# Designing a Minibinder Against a Bacterial Hsp90 ATPase Activator Homologue

The target is a bacterial Activator of Hsp90 ATPase homologue 1/2-like C-terminal domain-containing protein.

Target sequence: MRKELVINAPRATVFRTLIEPELVNQWCGSKNAVIDARPGGQYVFGWSYEIDGRAVSGGPTRIIEYVENERLTLDWPDWRGDTSVQGQTITFLLADEGDAATRLTFVHTGFQRTADISDYPFGWVWFLSQVQALSEKLTEA

Starting binder sequence: LTEVQNKTDEDIAKSIEKSKKFWAKFVEKWIALKAEEGASEKEQEEYRKQFVNQVPEHIDDILELVREARQ

This is the structural model for those sequences.
């Protein structure tokens, strides 16, 4: 799955929303984000919800690529908690779009199940929309 | 390589409906947290409209992924 969007905020502002726990809580709709923003660091989305009697898993994941203001790649655990699902990653790529905007490219790889294909477009388009809105709000402030 | 190659169009449609129902519930939990943080009823309704308006795009994205998996 690949999505691309233009965000009317500088790369540094967009990257802050991806790595600062208080900002991650805002676009994810979570309370308990924990991020050690470095290569090999832990990344926890921190959701506290139950849906249909099951907790929504937000990690821990591991940061496997980290280039400040340019690239963040996470080792993606199955958010349903199925430990037999392996080899998924998500990547955020940031490039300048003129002087004051960012082109964000999102890539999620390693889909294995029908549920992966039917779920992740709903989730990531929602979250990417909120990353965009939060980044633009921060820039206006 | 995905299990999608062994699924009928009917099986895919069932999975999409299950995912749509799940994500509708997720987004309501997401909105409820915003309400606790002070989001107005108008803001909450705008989020609900955003989710509903994005559904056709999600279905198109999912069907494209299915086509890629069947090649």

Every structure and binding outcome described here is a computational prediction, not a measurement.

## 1. K29→P

Per the model, K29→P probably impairs recognition of the target. Position 29 lies in the binder's first helix, and proline rests against target Y49 just as lysine does. The likelier cost is to the helix itself, since proline cannot donate a backbone hydrogen bond. The starting sequence remains the working design.

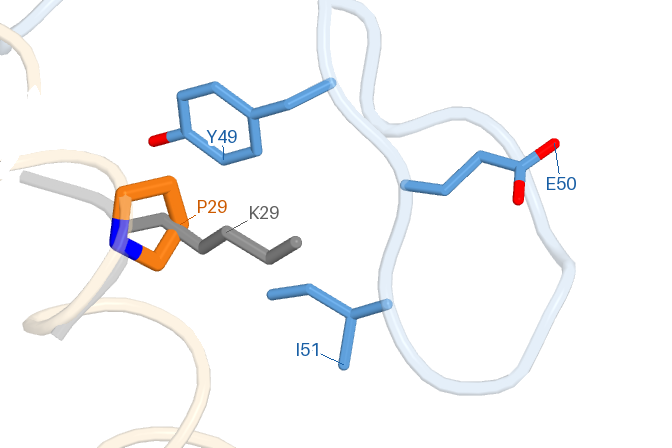
K29→P near target Y49, E50 and I51, with the old side chain in gray, the new one in orange and target residues in blue. Only one of the repeated predictions is pictured each time, with dashes for its possible hydrogen bonds; some don't hold up in repeat predictions, and the text doesn't count them.

## 2. E3→Q

E3→Q is predicted to leave the binder holding the target about as tightly. In the binder's N-terminal loop, glutamate lies against target R113 and hydrogen-bonds to T114. Glutamine gives up that bonding and settles against target Q112 and R113, which suggests that neither the charge nor the bonding is essential. The mutation is not adopted.

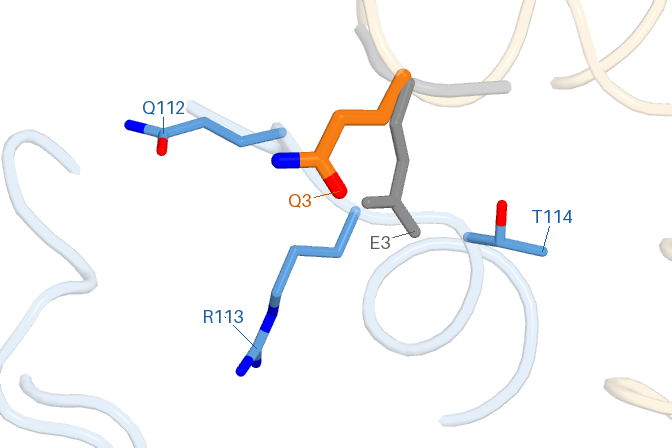
E3→Q beside target Q112, R113 and T114.

## 3. I12→N

Per the model, I12→N probably lowers affinity for the target. Either residue at this first-helix position only grazes target T114. Binder E3 loses a hydrogen bond to T114, but candidate 2 tolerates that loss, so the contacts offer little explanation. Isoleucine may instead support the binder's own fold, and it is retained.

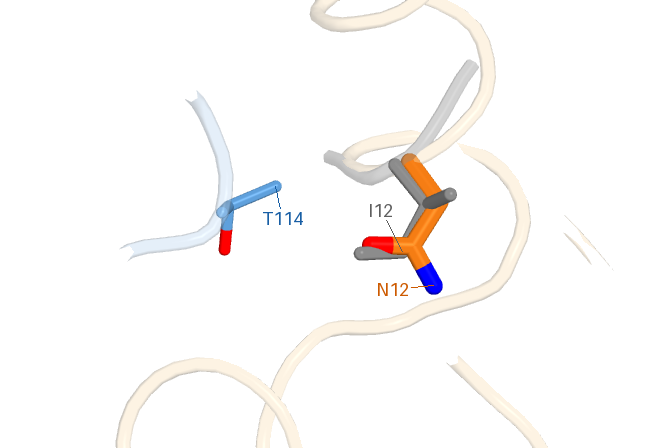
I12→N near target T114.

## 4. K25→H + F26→H + W30→V

With K25→H + F26→H + W30→V, the binder is expected to bind the target far less readily. All three sit in the first helix. H25 loses lysine's salt bridge to target D52. H26 keeps phenylalanine's contacts with target W47, Y49 and F127, but not I51 and V56. V30 still touches target W126 but lacks tryptophan's hydrogen bonds to the backbone of W27 and C28.

Shrinking large aromatic residues on a hydrophobic surface is plausibly costly, although no single mutation can be blamed. The candidate is discarded.

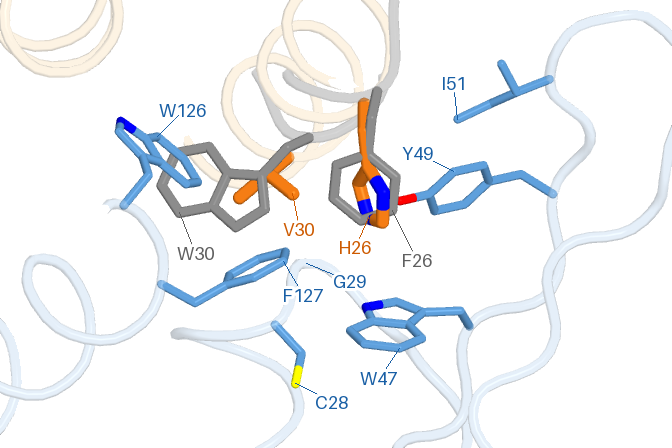
W30→V and F26→H among target C28, G29, W47, Y49, I51, W126 and F127.

## 5. S15→V

With S15→V, modelled binding to the target holds roughly steady. Serine in the first helix hydrogen-bonds to target S118, whereas valine packs against target T114. A small nonpolar contact apparently substitutes for the polar one without improving on it, and the working design keeps serine.

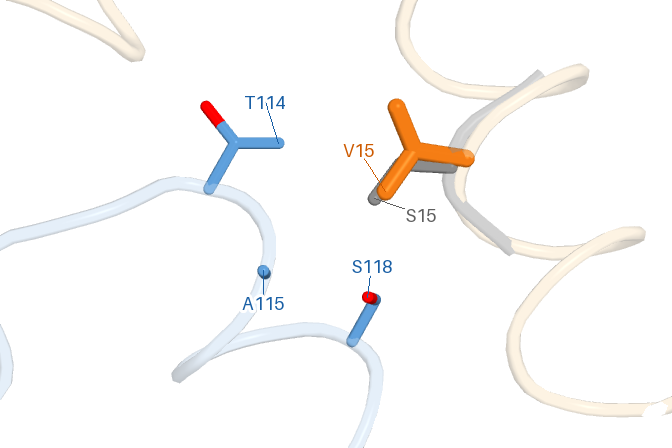
S15→V beside target T114, A115 and S118.

## 6. I12→T + I16→M + K20→R

Per the model, I12→T + I16→M + K20→R probably weakens recognition of the target. These first-helix mutations change few direct contacts: T12 loses a marginal touch on target T114, M16 still brushes target S118 and F122, and R20 lies on F122 as lysine does. Binder E3 also loses contacts with target R113 and T114. As in candidate 3, a polar replacement for I12 accompanies a setback, but here its effect is not isolated. None is kept.

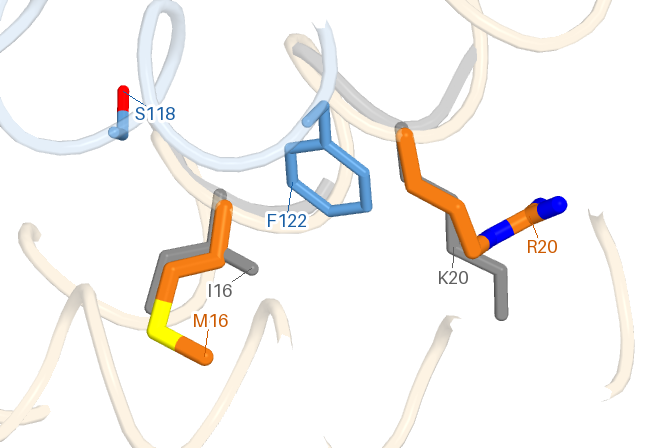
I16→M and K20→R near target S118 and F122.

## 7. W23→R

W23→R probably leaves the binder attached about as tightly, according to the prediction. This first-helix tryptophan packs against target W79, F122, G123 and F127 and hydrogen-bonds to D119. Arginine keeps the F122 and G123 contacts and forms a salt bridge with D119, which may compensate for the lost aromatic packing. Tryptophan stays in the working design.

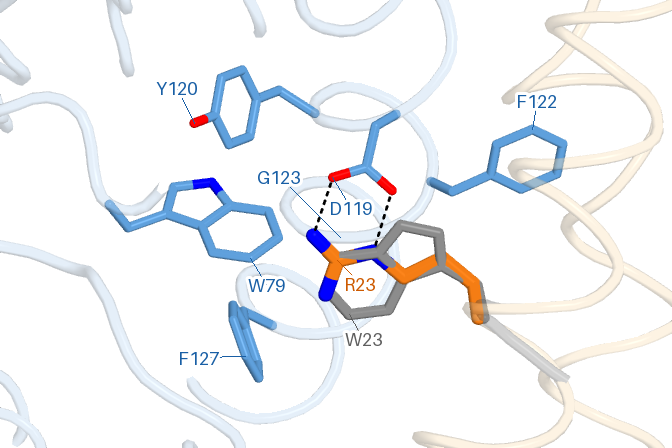
W23→R among target W79, D119, Y120, F122, G123 and F127.

## 8. W23→M

Per the model, W23→M probably reduces affinity for the target. Methionine preserves much of the packing, touching target W79, F122, G123 and W126, but cannot donate a side-chain hydrogen bond to D119. Tryptophan and arginine both can, so position 23 seems to need a polar partner for that aspartate as well as bulk. The mutation is rejected.

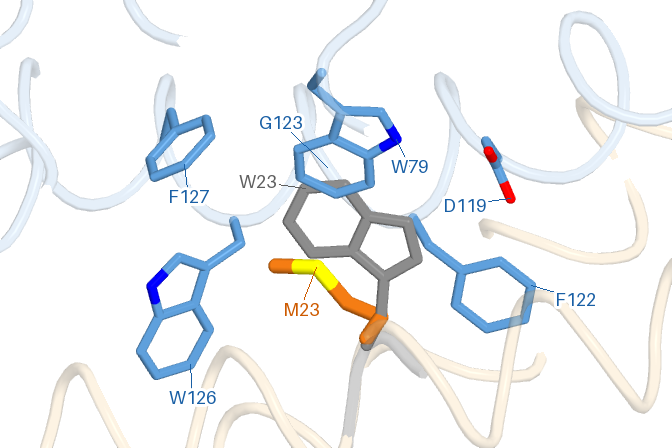
W23→M among target W79, D119, F122, G123, W126 and F127.

## 9. E3→R + F26→R + V27→L

Carrying E3→R + F26→R + V27→L, the binder is predicted to engage the target less readily. R3 only skims target Q112 and T114, and L27 keeps valine's contact with target W126. R26 makes no stable contact, vacating the patch formed by target W47, Y49, I51, V56 and F127, while binder K25 and K29 also disengage. A charged residue at this hydrophobic site is the likeliest cause, though it is not tested alone. The working design is unchanged.

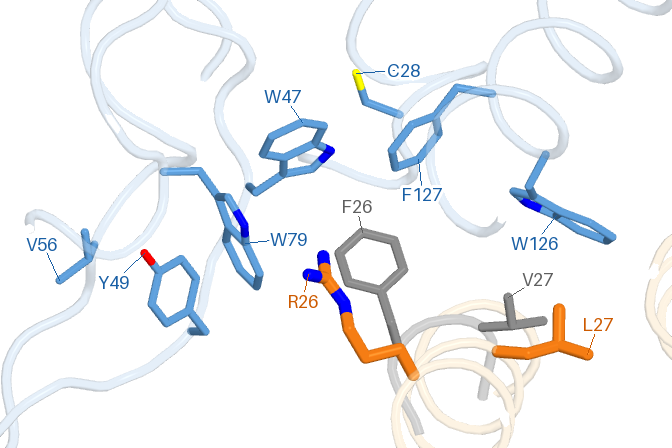
F26→R and V27→L near target C28, W47, Y49, V56, W79, W126 and F127.

## 10. K20→H

With K20→H, binding to the target rises in the model. Both side chains reach from the first helix to target F122, and elsewhere binder K29 gains a contact with target I51. Histidine's ring may suit the phenylalanine better than a flexible lysine, but the contacts say little about the cause. This candidate becomes the working design.

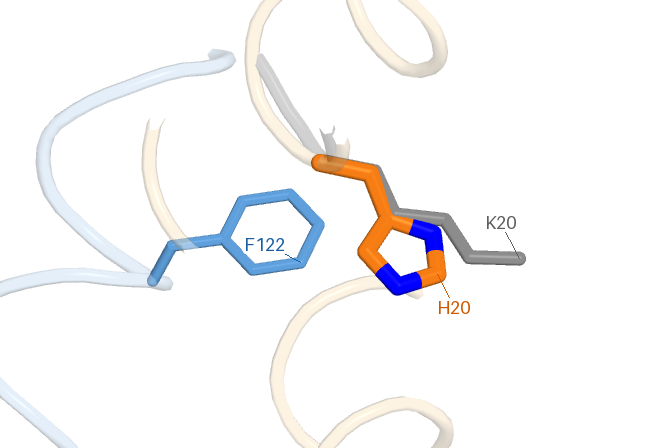
K20→H against target F122.

## 11. K7→Q + S15→N + S19→I

Per the model, K7→Q + S15→N + S19→I probably hinders recognition of the target. Q7 in the loop and N15 in the first helix both pack on target T114, and position 15 stops hydrogen-bonding to target S118. I19 retains serine's packing on target S118, D119 and F122 but loses its hydrogen bonds to S118 and D119. Because candidate 5 tolerates losing the bonding at position 15, suspicion falls on position 19, without proof. All three are dropped.

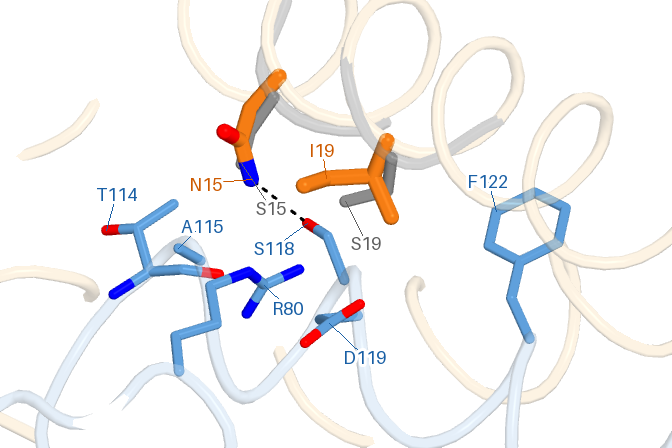
S19→I and S15→N near target R80, T114, A115, S118, D119 and F122.

## 12. F22→R

F22→R is expected to leave the binder holding the target less tightly. The first-helix phenylalanine packs against target I51 and W79. Arginine keeps W79 and gains a salt bridge to target D52, but both it and binder F26 lose I51, and its charge approaches target R80. Lost packing and repulsion plausibly outweigh the new ion pair, so F22 stays.

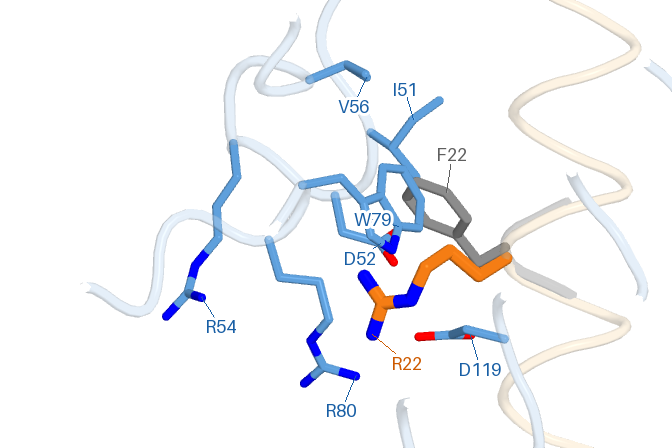
F22→R among target I51, D52, R54, V56, W79, R80 and D119.

## 13. E3→D + K29→N + H58→S

Per the model, E3→D + K29→N + H58→S probably boosts affinity for the target. D3 keeps glutamate's contacts with target R113 and T114 and adds a backbone-to-backbone hydrogen bond with Q112. N29 stays on target Y49 but releases I51. In the second helix, S58 trades histidine's packing on target P121 and V125 for a hydrogen bond to the P121 backbone, while still touching F122.

The shorter side chains may let the binder seat more closely, but the gain belongs to the set. All three join H20 in the working design.

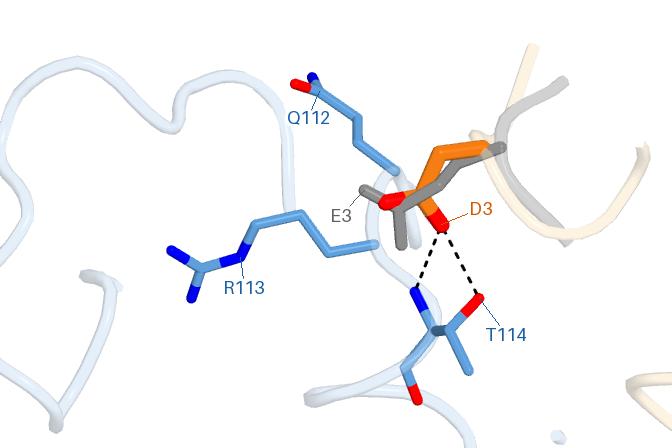
E3→D beside target Q112, R113 and T114.

## 14. E57→F

With E57→F, the binder is predicted to bind the target far less readily. This second-helix glutamate forms a salt bridge with target K3 and touches V125. Phenylalanine packs on target M1, P121 and V125 but forfeits the salt bridge, and binder S15, S19 and W23 lose contacts too. The site appears to favor charge pairing over added hydrophobic bulk, and E57 is retained.

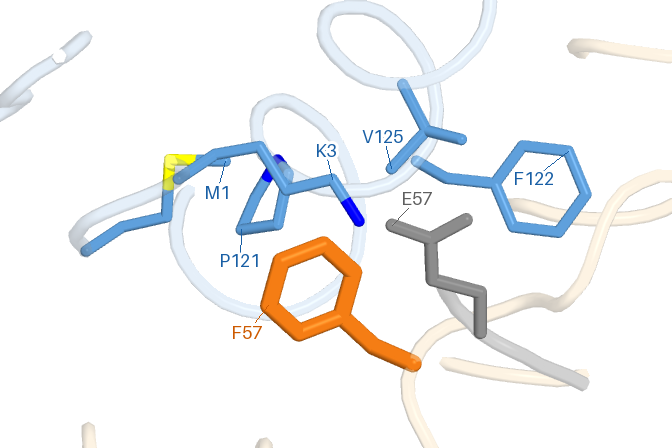
E57→F among target M1, K3, P121, F122 and V125.

## 15. H20→K

With the reversion H20→K, computed binding to the target stays about level. Lysine lies against target F122 as histidine does. The advantage of histidine in candidate 10 therefore seems to depend on the surrounding sequence, and is no general rule for this position. The working design keeps H20.

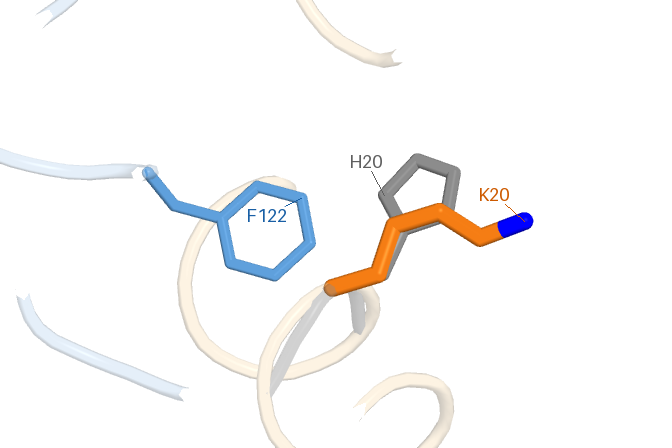
H20→K against target F122.

## 16. T2→L + D3→E + I62→T

Per the model, T2→L + D3→E + I62→T probably leaves recognition of the target intact. In the loop, L2 loses threonine's contacts with target Q112 and I117, and E3 lacks the backbone bond to Q112. In the second helix, T62 gives up packing on target P121 and F122 but hydrogen-bonds to the I117 backbone. Gains and losses may cancel, but the result suggests that the Q112 bond is dispensable. None is carried forward.

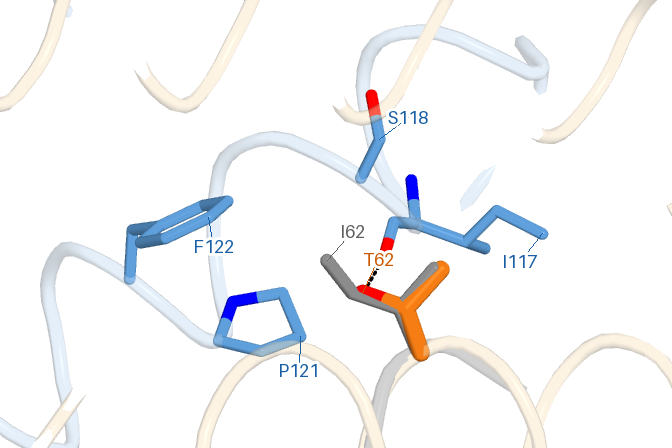
I62→T near target I117, S118, P121 and F122.

## 17. T2→I + H20→A + N29→K

T2→I + H20→A + N29→K probably leaves modelled binding about as tight. I2 makes no lasting target contact, and binder D3 loses its backbone bond to target Q112. Even the small A20 touches target F122, while K29 keeps target Y49 and regains I51. These positions appear permissive, at least in combination, and the working design stands.

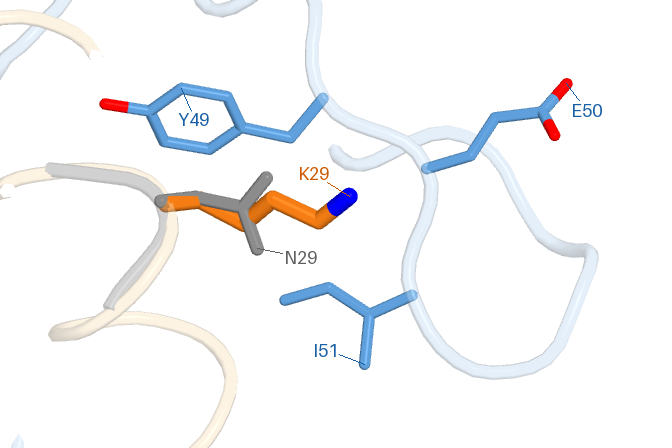
N29→K near target Y49, E50 and I51.

## 18. V27→L

Per the model, V27→L probably does not alter affinity for the target. Either aliphatic side chain packs from the first helix onto target W126. This tolerance suggests that the setback in candidate 9 comes from its arginines. Valine is kept.

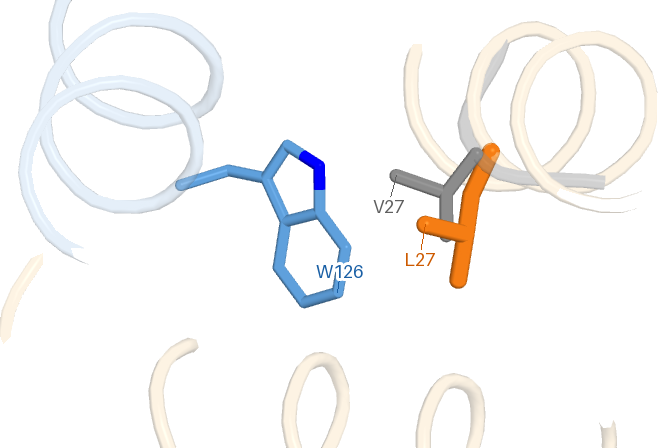
V27→L against target W126.

## 19. L1→G

With L1→G, the binder is expected to bind the target much as before. Both leucine and glycine at the N-terminus scarcely reach target F111 and Q112, although binder T2 now packs on F111. The terminal side chain seems to contribute little, and the mutation is not adopted.

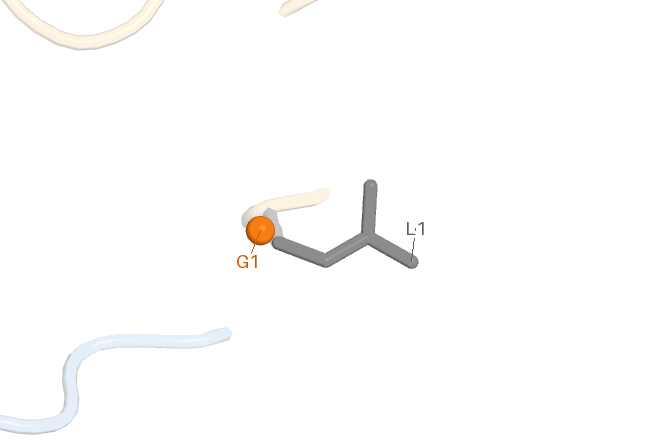
L1→G, with no target residue close enough to be drawn.

## The final design and what the target favors

The best design is candidate 13, which differs from the start by E3→D + K20→H + K29→N + H58→S. It is predicted to bind far better than the starting sequence, and its interface is modelled with confidence.

Final binder sequence: LTDVQNKTDEDIAKSIEKSHKFWAKFVENWIALKAEEGASEKEQEEYRKQFVNQVPESIDDILELVREARQ

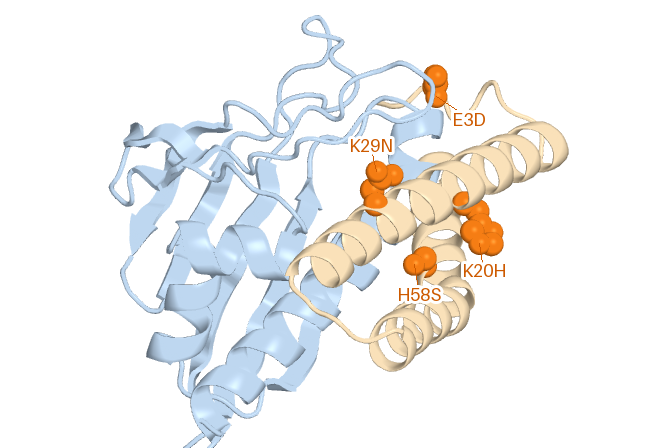
The final complex, with the target in pale blue, the binder in pale orange and side chains that differ from the start as orange spheres.

The predictions favor an aromatic face on the binder's first helix: F22 against target I51 and W79, F26 in the patch around target W47, Y49 and F127, and W30 beside target W126. The evidence for F26 and W30 comes from combined mutations. Binder position 23 favors a large side chain that can donate a hydrogen bond to target D119, and position 27 accepts valine or leucine. A small polar residue at 19 appears to suit the surface around target S118.

On the second helix, the predictions favor glutamate at 57, paired with target K3. Binder D61 also pairs with K3, and binder Y47, F51, V55 and L65 add packing, although these positions are untested. Binder D3, N29 and S58 are favored as a group, while positions 1, 2, 15 and 20 allow some variation.

The changes to avoid, on these predictions, are proline at binder position 29, polar replacements for I12, arginine in place of F22 or F26, a purely hydrophobic residue at 23, and exchanging the charge at 57 for an aromatic ring.